# Side-chain changes in a minibinder for flavin reductase

The target was a flavin reductase from Propionibacteriales, and the starting design was a helical minibinder of 68 residues. All structures and binding changes came from a computational model of the interface, not from measurement.

Target sequence: MSSSEPSGSVAPAEFRAALGRFASGITIMSTLQDGVAHAMTANAFTSVSLDPPLVLVCVDKGVRMHAAVLECGYWAVSVLAGDQRPIADRFARSGRDLYTQFDGIGTTPGPKTGCPVVQGALSWLECRTWATYDGGDHTIVVGEVLSLGVPESNGYGALIYYAGDYRELPND

Starting design: MTVKLRIVKNALRAYAHDGLYSFEEIIEFLEAALAAPPDPNDDIIREYLRFAKNNSDKAFIEHLKEVL

Predicted complex (target, then binder):
């Protein structure tokens, strides 16, 4: 018999509250696993390096995307515009039907990877997995950027995640 | 099979089985793949593109479901 207390000095709710003060954009990470699309909403995205051009996404070990991304080795990131909150909401939910998850959502195949890029996104990147690192309950997936685009503006600014909620950054 | 051909086949599977992309978009993707540096399997990609340009989207999807 062991008597153990959680060893953490930081409660999960306090951790989320503190991190929520760091405003972030919202992305859709996507891949194709044997022709079947996988996508998830991610705000744990950042640039890593200019040379080579690297980015990362932290992927929860418990979601279907995790195994798909690790197996596929190629993926895309779409940076969402302020009018795309419904897309962010859709791909944040677990248990989606893989064959209907894109219903009503326009996508274009990325020119280098074929991975679905969300139409209307502010920008997009296509990546080859460069390295992975253990991140506790997540895997840190680092990608080398193979191609990217910044489509012409449709008049919307960025979709923002702040204090546990979505905001829109005005397009001035 | 080369990396390029694997990528192309995955996109074609998504088009034919899941309806992810439009017919026009999948044609543009095939053209982009052929515009990239040459690959030993480019003749196979050209055959997919030729079929798409000479047939309806429905016929192309039926063909892809048979071969992919």

Along the binder's first helix, Val3 and Ile7 lay against target Tyr74, Asn10 and Ala14 against target Leu32, and Asp18 against target Tyr99. In the following loop, Leu20 met target Phe102, and Tyr21 rested on the target strands carrying Thr107 and Pro116. From the second helix, Glu25 reached target Gln119, while Phe29 covered target Pro109, Pro111 and Gly114.

Each variant was built from, and compared with, the best binder so far, called the parent sequence.

## 1. Tyr21Leu

With Tyr21Leu, predicted binding weakened sharply. The loop tyrosine had packed against target Thr107, Thr108, Pro109 and Pro116 and hydrogen-bonded to the backbone of Gly114. Leucine has neither ring nor hydroxyl, which may explain why the variant could not be placed reliably.

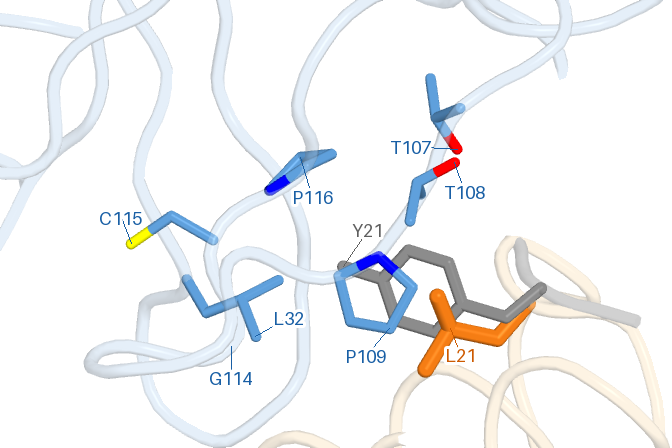
Tyr21Leu laid onto the parent pose near target Thr107, Pro109 and Gly114, with the old side chain gray, the new one orange and target residues blue. In every panel, a dashed line is a polar contact in that particular model; a bond that most other predictions lack is treated as absent in the text.

## 2. Ala14Leu + Tyr21His

Ala14Leu + Tyr21His made predicted binding much weaker, leaving no dependable pose. Leucine may have crowded target Leu32, where alanine had fitted, and histidine may have been too short to reach target Gly114. Either could account for the loss.

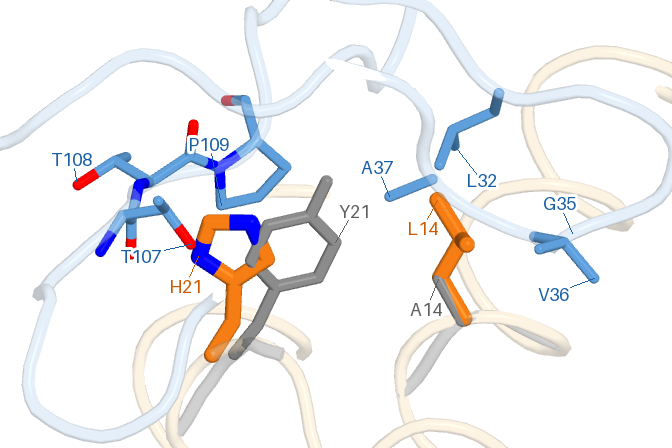
Ala14Leu + Tyr21His laid onto the parent pose near target Leu32, Gly35, Thr107 and Pro109.

## 3. Val3Glu + His17Tyr

The Val3Glu + His17Tyr substitutions greatly enhanced predicted affinity. In the first helix, Glu3 kept valine's packing against target Tyr74 and added a hydrogen bond to it, as a carboxylate can with a tyrosine hydroxyl. Position 17 had no steady target contact before or after. The new bond was a plausible cause, although neither change was tested alone. This variant became the parent sequence.

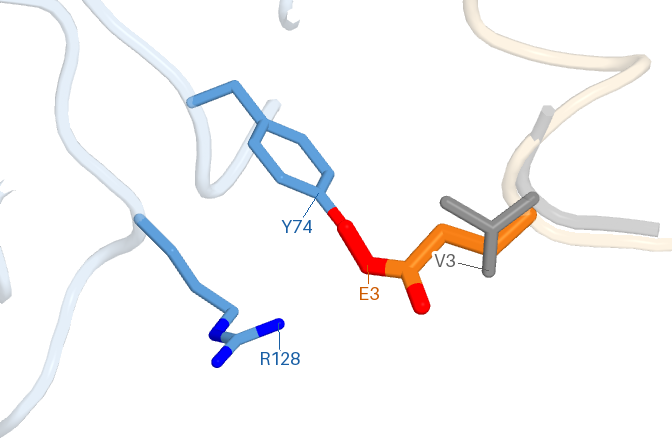
Val3Glu with target Tyr74 and Arg128.

## 4. Tyr21Leu

With Tyr21Leu in the new parent sequence, modelled binding again fell steeply, and no clear pose emerged. The gain in the first helix apparently could not replace the tyrosine's packing and its bond to target Gly114.

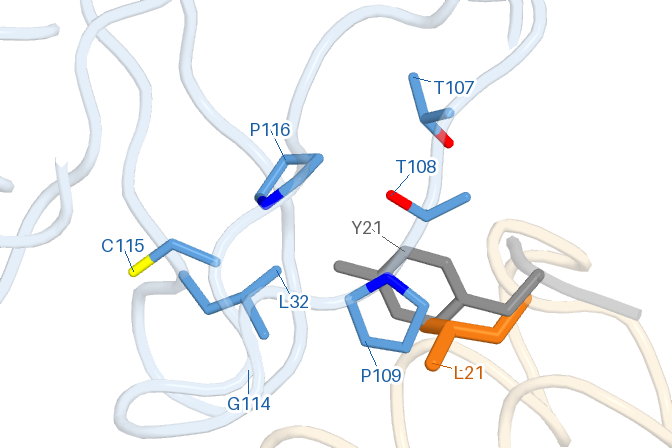
Tyr21Leu laid onto the parent pose near target Thr107, Pro109, Gly114 and Pro116.

## 5. Arg6Val + Ala14Tyr

Arg6Val + Ala14Tyr made computed binding far weaker and the placement uncertain. In the first helix, Arg6 had only grazed target Cys72 and Tyr74, whereas Ala14 had sat against target Leu32. A bulky ring may not have fitted there, though losing the arginine could also have mattered.

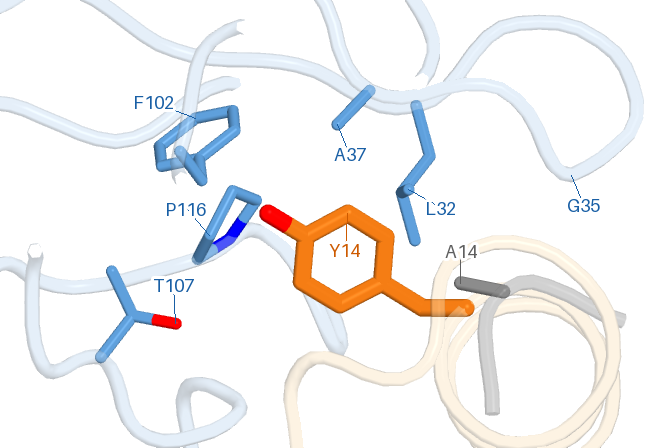
Ala14Tyr with target Leu32, Gly35, Ala37 and Phe102.

## 6. Glu25Tyr

The Glu25Tyr substitution greatly reduced predicted affinity. In the parent sequence, this second-helix glutamate lay against target Thr108 and Pro109 and hydrogen-bonded to Gln119. The variant had no reliable pose, perhaps because a rigid ring was hard to accommodate beside that strand.

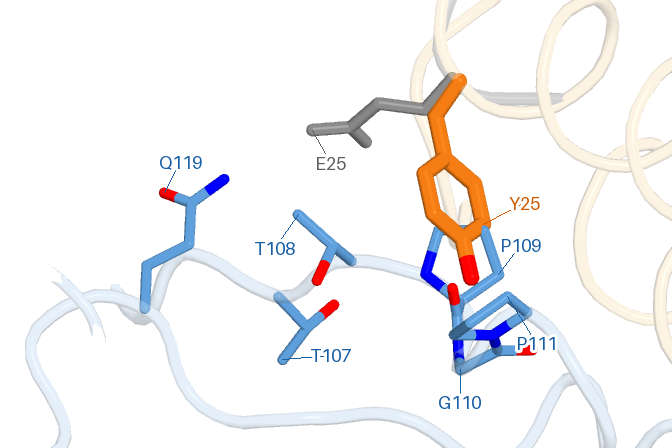
Glu25Tyr laid onto the parent pose near target Thr108, Pro109 and Gln119.

## 7. Leu20Glu

With Leu20Glu, expected binding weakened severely, and no convincing arrangement remained. The loop leucine had touched target Phe102 and Pro116, both nonpolar. Burying a charge against them probably cost hydration without supplying a polar partner.

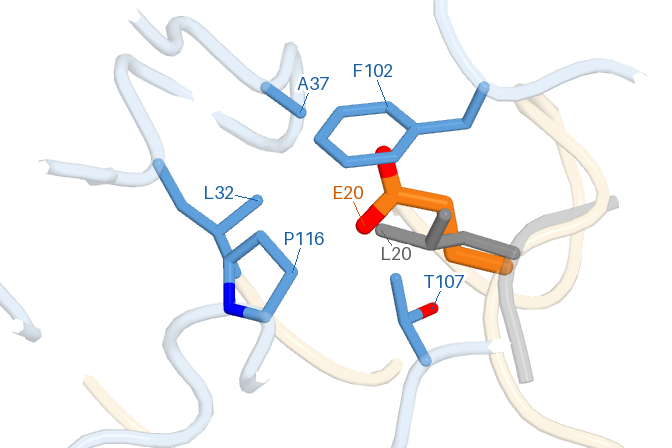
Leu20Glu laid onto the parent pose near target Leu32, Phe102 and Pro116.

## 8. Glu3Trp + Ala32Val

Glu3Trp + Ala32Val made predicted binding much weaker. Tryptophan removed the carboxylate that had bonded to target Tyr74, while valine added bulk where the second helix had skimmed target Pro111. Without a trustworthy pose or separate tests, the cause remained open.

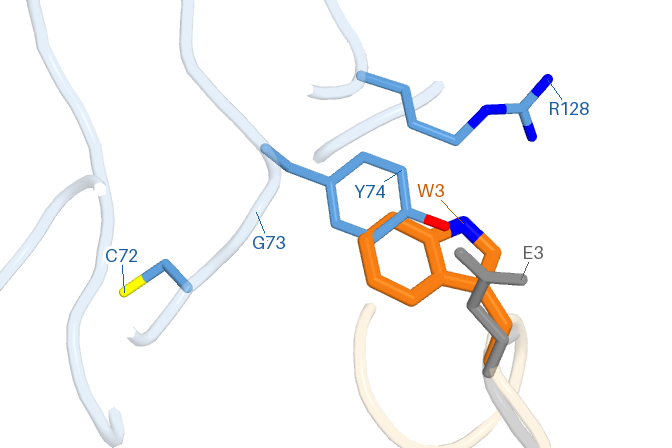
Glu3Trp laid onto the parent pose near target Cys72, Tyr74 and Arg128.

## 9. Glu25Ser + His63Tyr

The Glu25Ser + His63Tyr substitutions enhanced computed affinity. Ser25 still touched target Thr108 but gave up Pro109 and the bond to Gln119. Position 63, in the fourth helix, had no steady target contact in either form. Elsewhere, binder Phe29 gained target Gly110, while binder Asn10 and Ala14 lost their packing against target Leu32.

A smaller residue at position 25 may have let the second helix settle differently, but the contacts did not clearly explain the gain, and Tyr63 may have contributed. Both changes were carried forward.

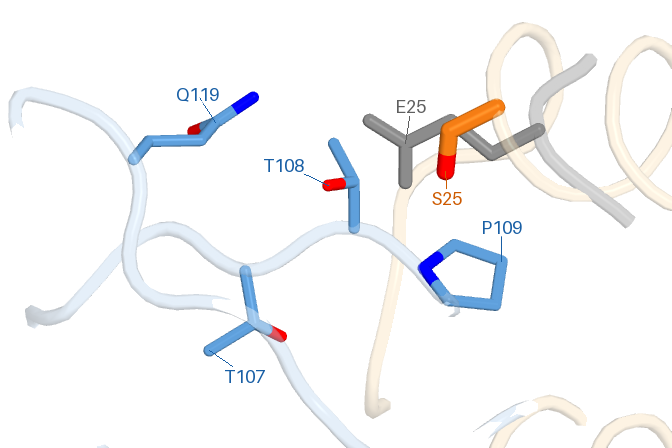
Glu25Ser with target Thr108, Pro109 and Gln119.

## 10. Glu3Phe + Phe29Glu

With Glu3Phe + Phe29Glu, modelled binding dropped sharply, and the pose became uncertain. Phe3 could not keep the hydrogen bond to target Tyr74, and Glu29 put a charge where a ring had covered target Pro109, Gly110, Pro111 and Gly114. Both sites plausibly received unsuitable chemistry.

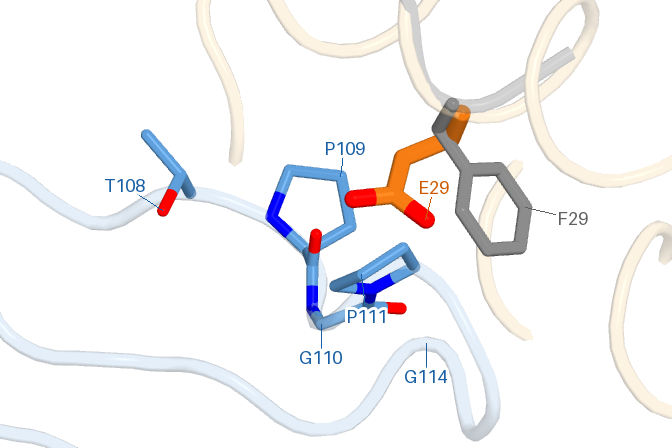
Phe29Glu laid onto the parent pose near target Pro109, Gly110, Pro111 and Gly114.

## 11. Asp18Ile + Tyr21Met

Asp18Ile + Tyr21Met made predicted binding far weaker. Ile18 kept target Tyr99 and added Val36, and binder Asn10 regained target Leu32. Met21 retained target Thr108, Pro109 and Pro116 but lost Thr107 and the bond to Gly114. This suggested that nonpolar packing alone could not replace tyrosine, although isoleucine may have shared the blame.

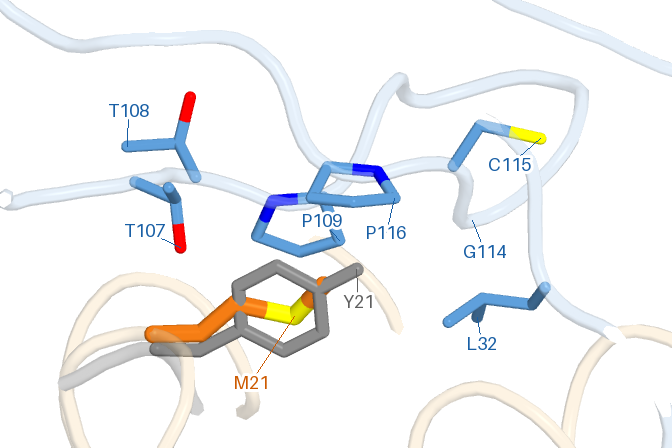
Tyr21Met with target Thr107, Thr108, Pro109, Gly114 and Pro116.

## 12. Ile7Asn + Ala14Lys

The Ile7Asn + Ala14Lys substitutions greatly reduced expected affinity, leaving no reliable placement. Binder Ile7 had rested against target Tyr74 and Thr113, a role probably ill suited to polar asparagine. Lysine brought length and charge where alanine had only brushed target Leu32 and Gly35.

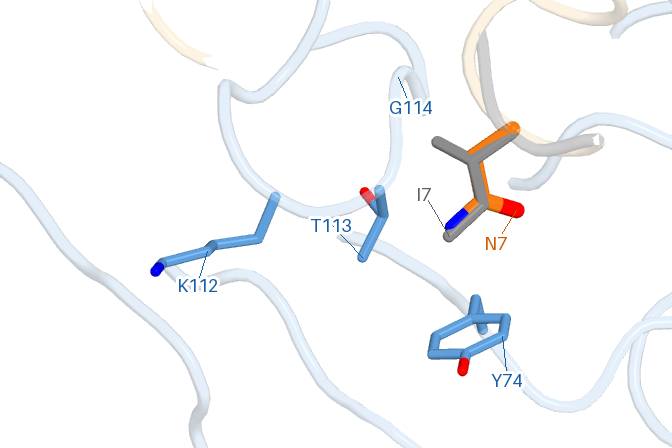
Ile7Asn laid onto the parent pose near target Tyr74 and Thr113.

## 13. Ala14Leu + Ile26Trp

With Ala14Leu + Ile26Trp, computed binding weakened greatly, and no clear pose was found. Both original residues had made only glancing contact, Ala14 with target Leu32 and Gly35, and second-helix Ile26 with target Pro109. Light contact need not mean spare room, and either enlargement may have caused crowding.

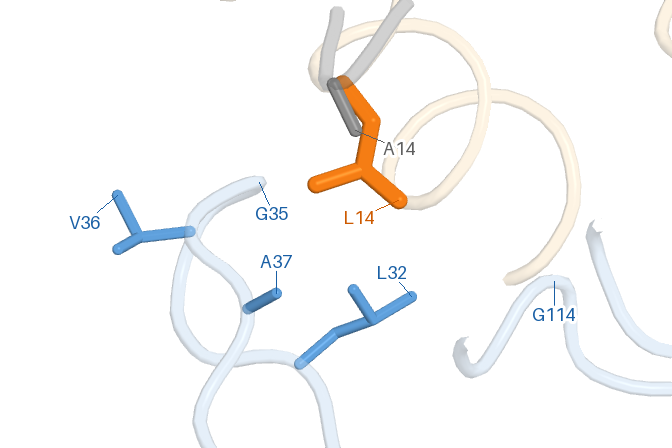
Ala14Leu with target Leu32, Gly35, Val36 and Ala37.

## 14. Ala14Gln + Tyr21His

Ala14Gln + Tyr21His made modelled binding much weaker, with no dependable pose. Glutamine added polar bulk near target Leu32, while histidine shortened the side chain that had reached target Gly114. As in variant 2, the two effects could not be separated.

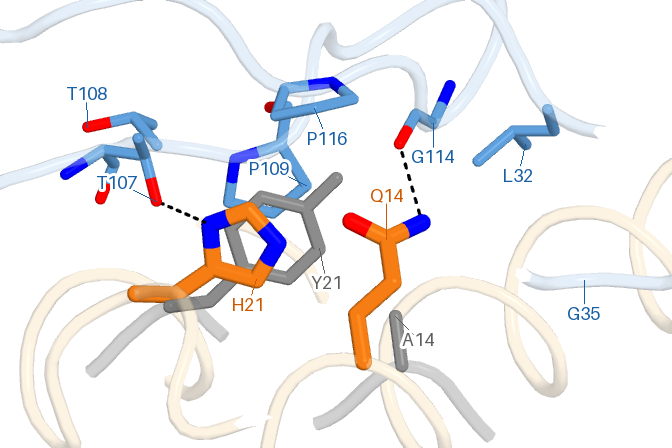
Ala14Gln + Tyr21His with target Leu32, Gly35, Pro109 and Gly114.

## 15. Asp18Gly

The Asp18Gly substitution enhanced predicted affinity. Aspartate had packed against target Tyr99, which glycine scarcely reached, yet binder Ala14 regained its packing against target Leu32. Removing a charge beside the ring, or freeing the backbone near the end of the first helix, may have improved the fit. This variant became the parent sequence.

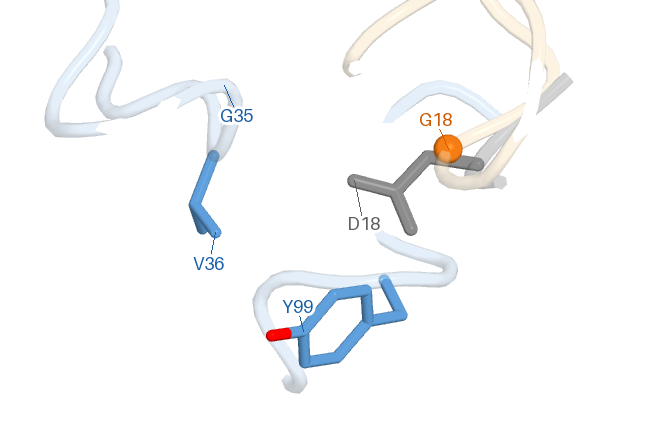
Asp18Gly with target Gly35, Val36 and Tyr99.

## 16. Gly18Tyr + Phe29Ala

With Gly18Tyr + Phe29Ala, predicted binding weakened. Tyr18 packed against target Gly35, Val36 and Tyr99, and binder Ala14 also gained target Gly35. Ala29, however, kept only target Pro109, losing Gly110, Pro111 and Gly114. The missing ring may have outweighed the added contacts, though Tyr18 was not shown to help.

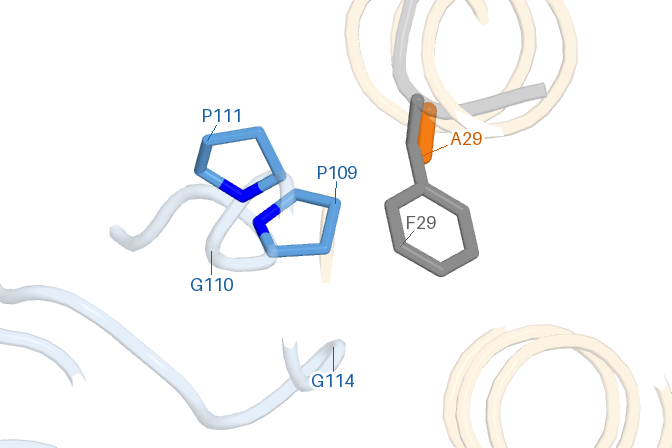
Phe29Ala with target Pro109, Gly110, Pro111 and Gly114.

## 17. Ala32Ser

Ala32Ser made essentially no difference to computed binding. Both small side chains only grazed target Pro111 from the second helix, so the hydroxyl apparently added little. The change was not kept.

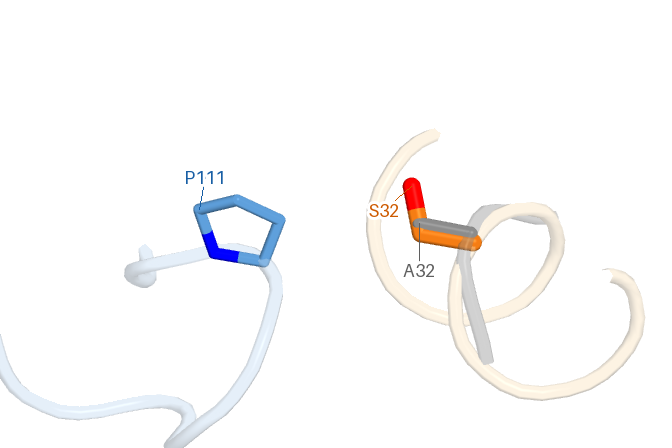
Ala32Ser with target Pro111.

## The final design and what the target wants

Variant 15 was the best overall and was predicted to bind far better than the start, with a confidently modelled interface. It carried Val3Glu + His17Tyr + Asp18Gly + Glu25Ser + His63Tyr.

Final design: MTEKLRIVKNALRAYAYGGLYSFESIIEFLEAALAAPPDPNDDIIREYLRFAKNNSDKAFIEYLKEVL

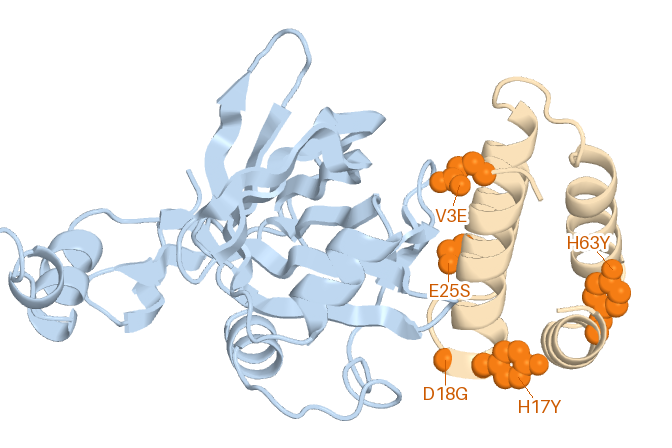
The whole final complex, with the target pale blue, the binder pale orange and side chains that differ from the start as orange spheres.

The predictions favored tyrosine at binder position 21, lying across the target strands and bonding to the Gly114 backbone. Nearby they favored nonpolar side chains: leucine at 20 against target Phe102, and phenylalanine at 29 over target Pro109 to Pro111. Along the first helix, the preferred arrangement had Glu3 bonding to target Tyr74, Ile7 against target Tyr74 and Thr113, and a small Ala14 against target Leu32. Binder Asn10 bonded to the backbone of target Gly35 but was never varied. Small residues were also favored at binder positions 18 and 25, despite making less contact.

The predictions argued against replacing binder Tyr21, putting an acidic residue at 20 or placing a large ring at 25. Less certainly, because the evidence came from paired changes, they also disfavored aromatics at 3, a polar residue at 7, added bulk at 14 and loss of the ring at 29.